The target is the P-II family nitrogen regulator.

Target sequence: MKKIEAVIRPEKLNQVKGALEAIDLRGMTIHDVYGRGEQRGLEFINRAGKYRVDLLPKRLITIVVPDSEVDAVVSTIVESARTGEMGDGKVFISDVERCIRIRTGEEDDKALRTTQTP

Starting binder sequence: HHDFYFTEEFLIRELTKHANDLFDIFVENGDDYLTKEEVEEDLLLDPDDPEYNRFILAFIEYSFQNEDEISRDEFVERFVEFIKAYIDYLRRQ

Here is the predicted structure of the unmutated complex.
């Protein structure tokens, strides 16, 4: 199992959500976050130069999937979020040791199922 | 370790640091009070960037409101409020 954390432009959220839903992925959490990165932030210009407030609004999408689904999900996020400009964000992939569905006690890949059983 | 994203609490902490840095840039002679005139004389408008100019003018008006000078603590509090609101505005565009 992998946790996928995608930090994306706020204006891309609906496109990314739509693309993920089109591949039957609906289990995600979304947070309002702030990024410090390669994008120019807010600036205050004076006679001596520029002062930068290097913080911008971003969205965080968090998804946990079986290992077999990671490449498809990552490709979907990247393709739907990309503009080609600085500040498009990053996707982070990390291991998930255990997942437990609170309602049923189902574990790991079984806890990630939304539909069909074997 | 270096996080790539921050919560609102961390944002407020970072904006507070920026506010103090800007106060020190704007204030003359190390005073503990900042005048509207000092900020207006120091900040430059860009005739080719009306959106930037609106932001700067709104920032000055919010910082000073009906006062000709403000303390460091007043500037810092108002800076954090203004920039946070502006970032939230940008998120909805």
């Amino acid at each position: 199992m992998k946790k996928i954390e995608a930090v994306i432009r706020p204006e891309k959220l609906n496109q990314v959500k739509g693309a993920l839903e089109a591949i039957d992925l609906r289990g995600m959490t979304i947070h309002d976050v702030y990024g410090r990165g390669e994008q120019r932030g807010l600036e205050f210009i004076n006679r001596a130069g520029k002062y930068r407030v290097d913080l911008l609004p971003k969205r965080l999408i968090t998804i946990v999937v079986p290992d077999s689904e990671v490449d498809a999900v990552v490709s979907t996020i990247v393709e739907s979020a990309r503009t080609g400009e600085m500040g498009d964000g990053k996707v982070f992939i990390s291991d998930v040791e255990r997942c437990i569905r609170i309602r049923t006690g189902e574990e790991d890949d079984k806890a990630l199922r939304t539909t069909q059983t074997p | 370790h270096h996080d790539f994203y921050f919560t609102e609490e961390f944002l407020i902490r970072e904006l507070t640091k920026h506010a103090n840095d800007l106060f020190d840039i704007f204030v003359e002679n190390g005073d503990d009070y900042l005048t509207k005139e000092e900020v207006e004389e120091d900040l430059l408008l860009d005739p080719d960037d009306p959106e930037y100019n609106r932001f700067i003018l709104a920032f000055i008006e919010y910082s000073f409101q009906n006062e000709d000078e403000i303390s460091r603590d007043e500037f810092v509090e108002r800076f954090v409020e203004f920039i946070k609101a502006y970032i939230d505005y940008l998120r909805r565009q």

Every structure described here is a model, and every effect on binding comes from a calculation on the interface rather than from an experiment.

## Step 1: F4L/D21W

F4L/D21W is predicted to diminish binding. In the starting design, the binder's loop residue F4 rests against target K90 and F92, while D21, on helix 1, hydrogen bonds to target Y51. Leucine gives up the aromatic ring and tryptophan the carboxylate. The variant cannot be placed reliably on the target, so its contacts are unknown, and the starting design remains the running best.

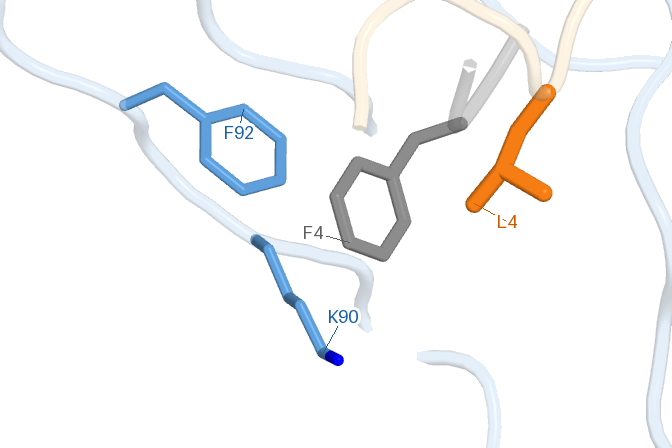
F4L beside target K90 and F92, with the old side chain in gray, the new one in orange and target residues in blue. These views use one predicted model apiece and draw its polar contacts as dashes; the description keeps to bonds found in a majority of the models.

## Step 2: F4Y/F55Y

The prediction for F4Y/F55Y is diminished binding, and neither substitution is kept. Each adds a hydroxyl to a ring that lies against the target: F4 at K90 and F92, and F55, on helix 3, at L42 and F44. Burying a hydroxyl without a partner is costly, a possible explanation that the uncertain model cannot confirm.

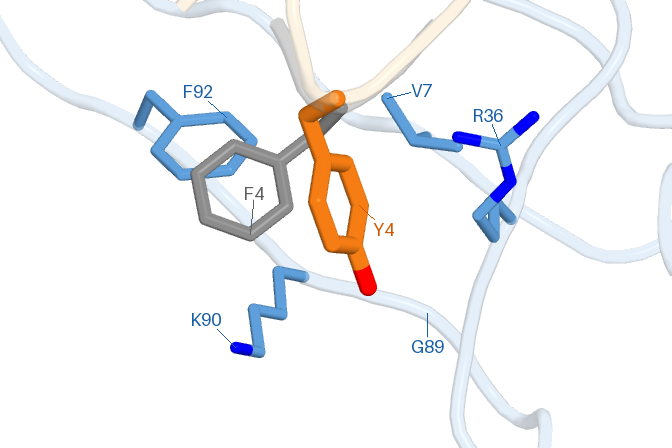
F4Y with target V7, R36, G89, K90 and F92.

## Step 3: Y5A/F10M

Y5A/F10M is expected to diminish binding and is set aside. The binder's Y5 covers V7, V33 and L60 on the target's strands and hydrogen bonds to E5 there, whereas F10 only grazes target R36. No dependable arrangement emerges. Alanine is too short to do tyrosine's work, making Y5A the likelier cause, though it is not tested alone.

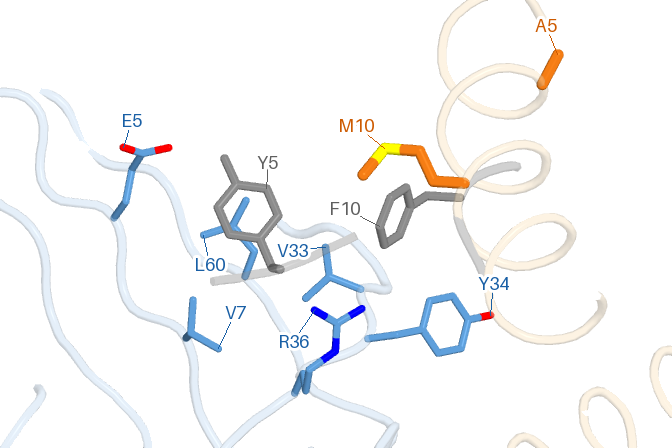
Y5A/F10M laid onto the earlier design's pose, with target E5, V7, V33, Y34, R36 and L60.

## Step 4: E14M/Y52M

With E14M/Y52M, computed binding diminishes, so the running best stands. Binder E14, on helix 1, forms a salt bridge with target R36 and touches L55. Binder Y52, on helix 3, lies against target I45 and hydrogen bonds to its backbone. The new complex is poorly defined, but methionine can reproduce neither polar interaction, which may explain the loss.

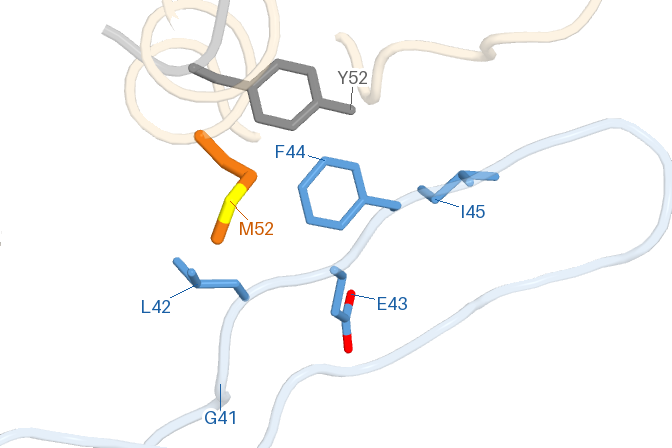
Y52M near target L42, E43, F44 and I45.

## Step 5: F6W/E41A

F6W/E41A is predicted to leave binding essentially unchanged and is not adopted. Like F6, the binder's W6 forms a backbone hydrogen bond with target Y34 and touches Y34 and L55, but its larger ring also reaches G35 and R36. Binder L15 picks up a contact with target L55 as E14 loses one. Position 41 has no steady contact before or after. Touching more of the target need not improve a design.

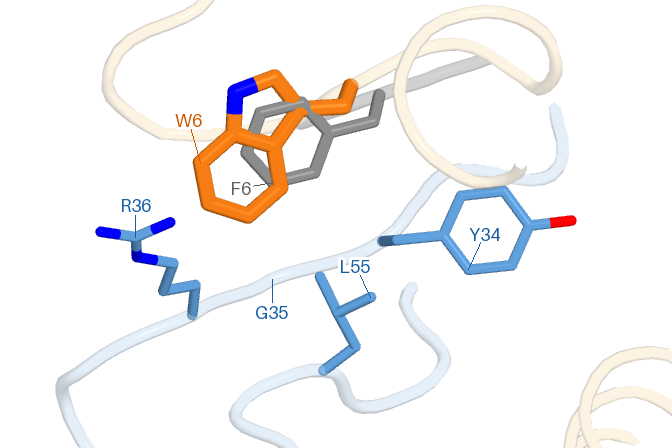
F6W with target Y34, G35, R36 and L55.

## Step 6: E8M/L15M

Binding is predicted to diminish with E8M/L15M, and the pair is dropped. Both positions are on the binder's helix 1, where E8 just brushes target Y34 and L15 just brushes target V53. The variant's placement is uncertain, and such marginal contacts do not explain the result.

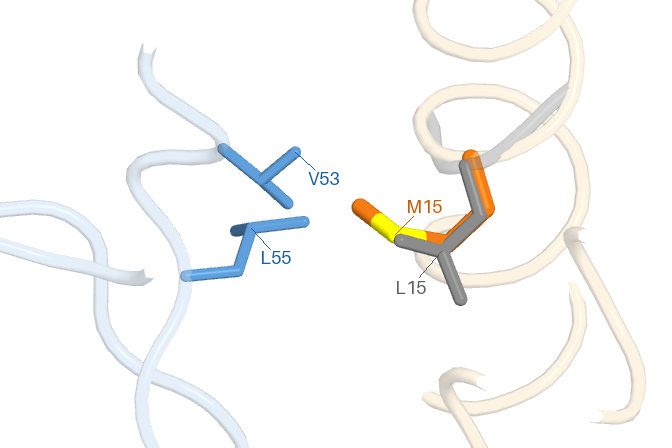
L15M laid onto the earlier design's pose, near target V53 and L55.

## Step 7: F82Y/R91M

F82Y/R91M is predicted to boost binding greatly and becomes the running best. The binder's R91, on helix 4, sits among target P10, D32, P57 and R59. It hydrogen bonds to the backbone of target K58, but also holds its positive charge close to that of R59. M91 gives up the hydrogen bond, keeps the other neighbors and adds target Y34.

A flexible, uncharged side chain plausibly fills this site without the repulsion. Binder I83 also gains contact with target F44. Position 82 makes no steady target contact in either form, but an indirect contribution cannot be excluded.

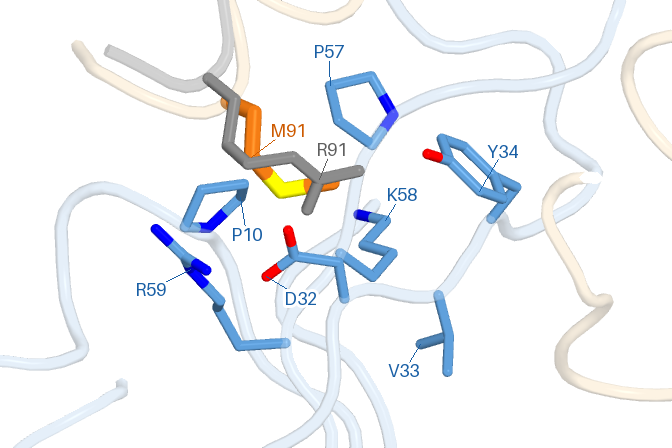
R91M among target P10, D32, Y34, P57, K58 and R59.

## Step 8: D21E/L43E

D21E/L43E is predicted to diminish binding sharply and is discarded. Lengthening the binder's D21 could upset its hydrogen bond with target Y51. L43E puts a charge in a binder loop where leucine meets the nonpolar ring of target F44. Either could be costly, and the model is too uncertain to distinguish them.

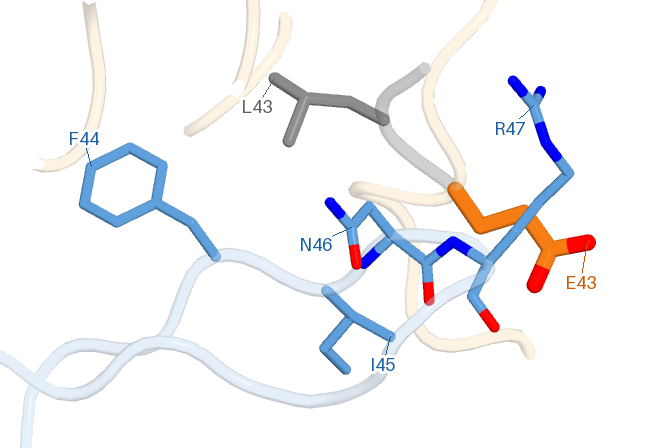
L43E laid onto the earlier design's pose, with target F44, I45, N46 and R47.

## Step 9: L22W/L43I

For L22W/L43I, the calculation shows greatly diminished binding, leaving the running best in place. Binder L22, on helix 1, touches both F44 and Y51 of the target, while W22 retains only F44. Binder I43 loses leucine's contact with F44 and merely skims target I45.

The changes spread along helix 1: H18 loses its hydrogen bond to target Y51 and its contact with V53, and E14 leaves target L55. New links to target R47 and A48 evidently do not compensate. The altered side-chain shapes seem to disturb the fit around the target's two rings.

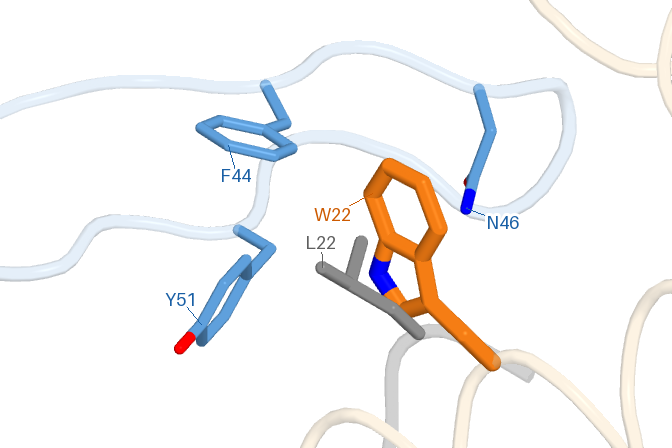
L22W with target F44, N46 and Y51.

## Step 10: I56Y/F79M

A large drop in predicted binding follows I56Y/F79M, which is not retained. Binder I56, on helix 3, and F79, on helix 4, both help enclose target F44. One substitution adds bulk and a hydroxyl, and the other swaps a rigid ring for a flexible chain. They may deform this pocket, although no trustworthy structure is available to show it.

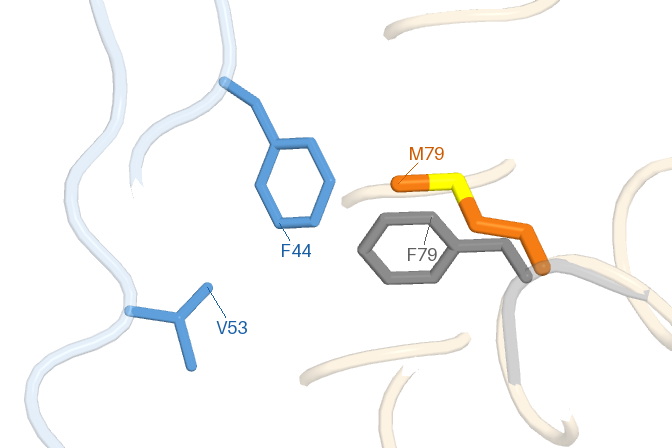
F79M near target F44 and V53.

## Step 11: F6L/M91R

F6L/M91R is expected to diminish binding substantially, and the running best is unchanged. Binder F6 pairs its backbone with target Y34 and leans on L55, while M91 occupies the site beside target R59. The variant has no reliable placement. Restoring arginine could bring back the repulsion, but this step cannot separate that from the smaller side chain at position 6.

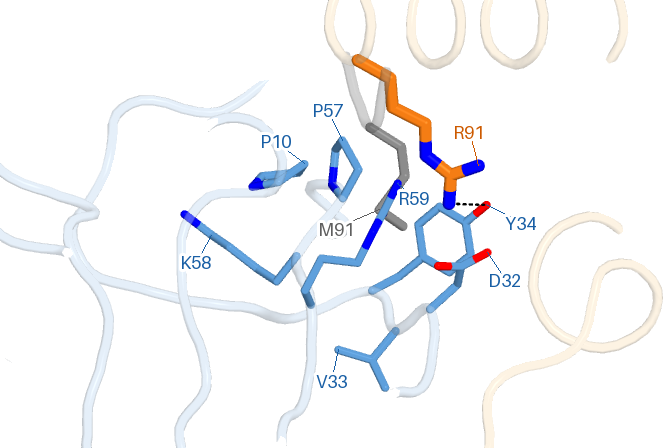
M91R with target P10, D32, Y34, P57 and R59.

## Step 12: F4I/L22Y

Modelled binding diminishes steeply with F4I/L22Y, so neither is carried forward. Isoleucine removes the binder ring that meets target K90 and F92, and tyrosine puts a larger, more polar group where leucine touches target F44 and Y51. Both could spoil a close fit, but the new contacts cannot be read with confidence.

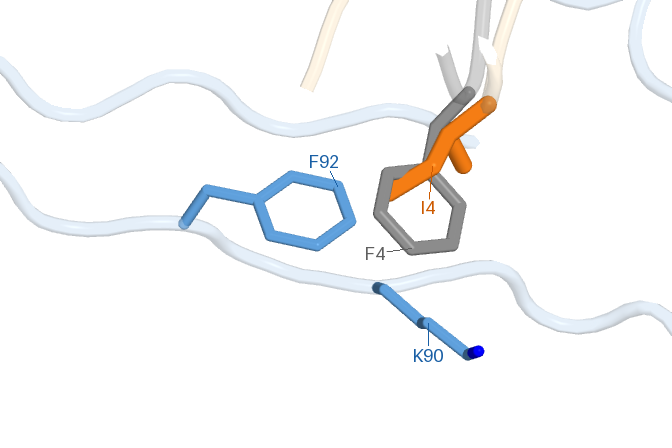
F4I beside target K90 and F92.

## Step 13: F4L/E8R

F4L/E8R is predicted to diminish binding markedly and is left behind. The binder's L4 still touches target F92 but no longer K90. Binder R8 lies against target Y34 and hydrogen bonds to it, where E8 hardly made contact, and F6 also gains contact with Y34. Meanwhile, binder Y5 loses its hydrogen bond to target E5, and I83 leaves target F44. Every replacement of F4 has accompanied a loss, suggesting that phenylalanine suits this spot, though each came with another substitution.

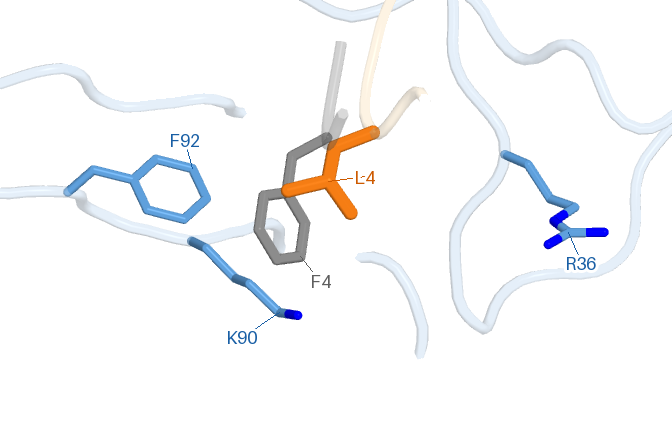
F4L with target R36, K90 and F92.

## Step 14: D42N/M91R

The computed effect of D42N/M91R is to diminish binding greatly, and the pair is not kept. Binder D42, on helix 2, hydrogen bonds to target N46 and forms a salt bridge with R47. Neutral N42 loses both and makes only a backbone hydrogen bond with R47.

Binder R91 gains a salt bridge with target D32 and hydrogen bonds to Y34 and the backbones of V33 and K58, yet its charge is again close to R59. Binder L90 also loses contact with target P57. The added polar bonds apparently fail to offset the repulsion, the losses at position 42, or both.

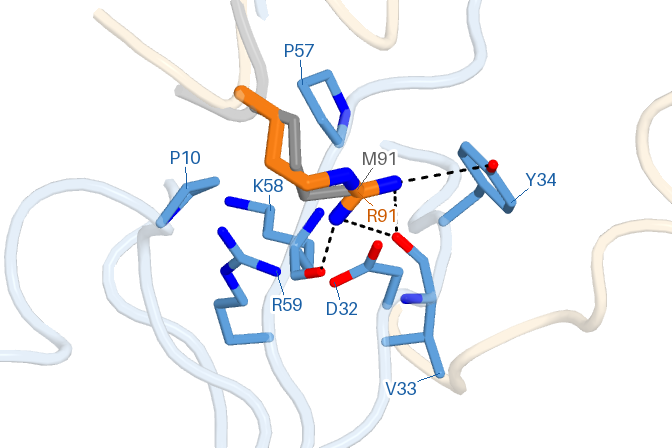
M91R among target D32, V33, Y34, K58 and R59.

## Step 15: H1F/F55L

H1F/F55L is predicted to diminish binding severely and is passed over. The binder's H1 has no steady target contact, whereas F55 lies against target F44. The variant's position is unresolved. Since tyrosine at position 55 also accompanied a loss, this site may want a ring that is wholly nonpolar, though neither replacement is isolated.

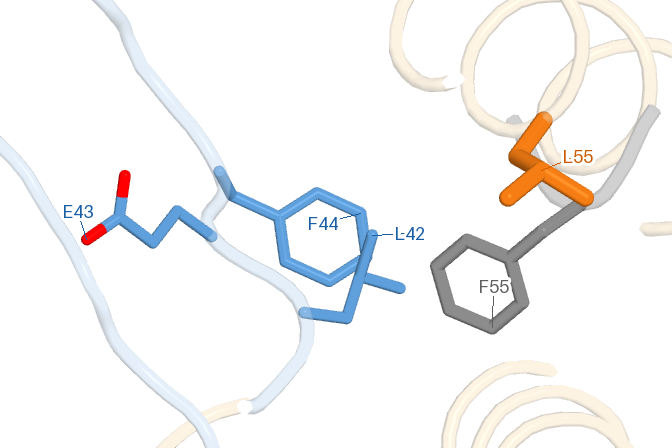
F55L near target L42, E43 and F44.

## Step 16: L22I/Y52D

With L22I/Y52D, expected binding diminishes by a wide margin, and the running best holds. Isoleucine branches closer to the binder's backbone than leucine, changing the shape offered to target F44 and Y51. Aspartate, like methionine earlier, cannot match the ring and reach of binder Y52 at target I45. These reasons remain inferences, as the complex is not modelled dependably.

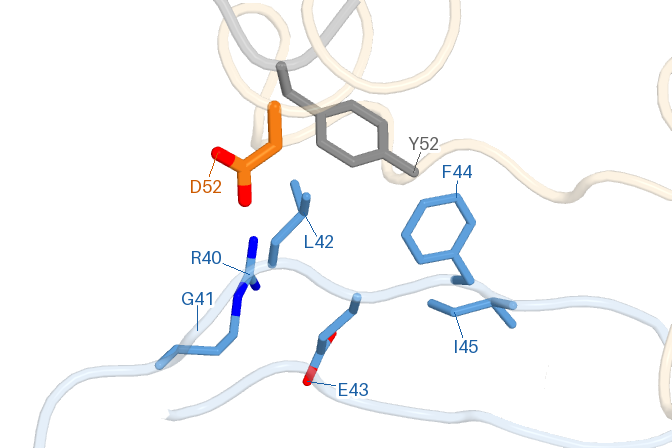
Y52D near target R40, G41, L42, E43, F44 and I45.

## Step 17: F6L/F10E

F6L/F10E is predicted to boost binding and becomes the running best. The binder's L6 keeps the backbone hydrogen bond to target Y34 and now rests on Y34 and G35 instead of L55. Binder F10 had also touched target L55, while E10 makes no steady contact. Binder L15 now meets L55, D88 gains a hydrogen bond to target Y34, and Y5 loses its bond to target E5.

Removing the two rings may let the binder settle better along this strand, though neither substitution can take sole credit. That F6L is tolerated here points toward M91R as the problem in step 11.

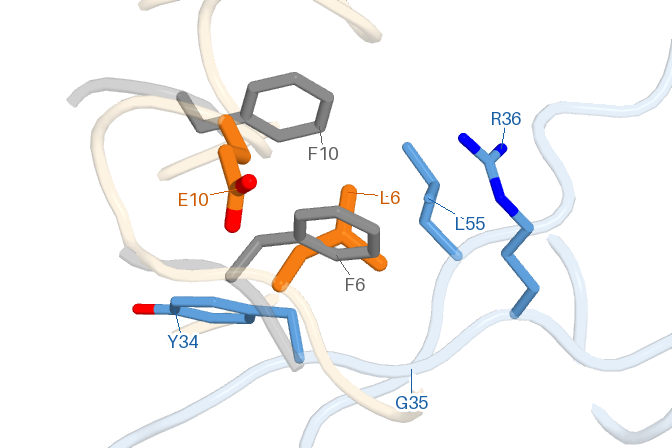
F6L/F10E with target Y34, G35, R36 and L55.

## Step 18: K36R/I87L

Predicted binding diminishes with K36R/I87L, which is not adopted. Binder position 36, on helix 2, makes no steady target contact as either residue. On helix 4, I87 touches target Y34, L42 and P57, while L87 misses P57. Binder L6 also shifts from target Y34 and G35 to L55, and L11 loses L55. Isoleucine's branching may fit this junction better.

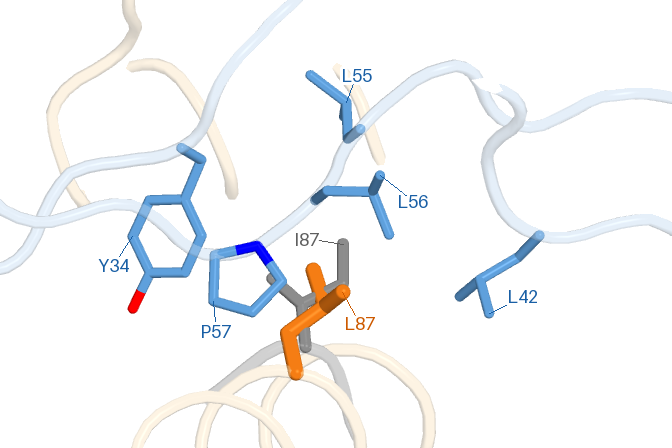
I87L with target Y34, L42, L55, L56 and P57.

## The overall best design

The design from step 17 is the overall best. It carries F6L/F10E/F82Y/R91M, has a confidently modelled interface and is predicted to bind far better than the start.

Final binder sequence: HHDFYLTEEELIRELTKHANDLFDIFVENGDDYLTKEEVEEDLLLDPDDPEYNRFILAFIEYSFQNEDEISRDEFVERFVEYIKAYIDYLMRQ

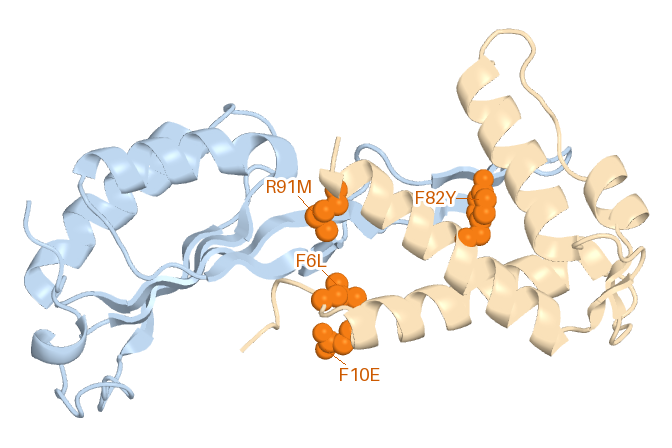
The whole final complex, with the target in pale blue, the binder in pale orange and the side chains that differ from the start as orange spheres.

## What this target wants

Because substitutions came in pairs, preferences at single positions are inferences. The predictions favor a closely fitted nonpolar pocket for target F44 and nearby L42, built from binder L22, L43, F55, I56, F59, F79, I83 and Y86. Around it, polar groups hold the same stretch of target: binder H18 and D21 bond to Y51, D42 to N46, and Y52 and the backbone of L44 to the backbone of I45.

Along the target's strands, the models favor aromatic binder residues at position 4, against K90 and F92, and position 5, over V7, V33 and L60. Position 6 supplies a backbone bond to target Y34 and can be leucine, while position 10 needs no ring. Binder L11 and L15 cover target L55, and acidic E14 pairs with target R36. On helix 4, the preferred residues are isoleucine at 87 and uncharged methionine at 91, both beside target Y34 and P57.

The predictions argue against reshaping or adding polarity to the pocket for target F44, removing the binder's rings at 4, 5 and 52, or neutralizing its acids at 14 and 42. They also disfavor arginine at binder position 91, even with extra hydrogen bonds, although neighboring R92 remains near target R59 while pairing with target D32.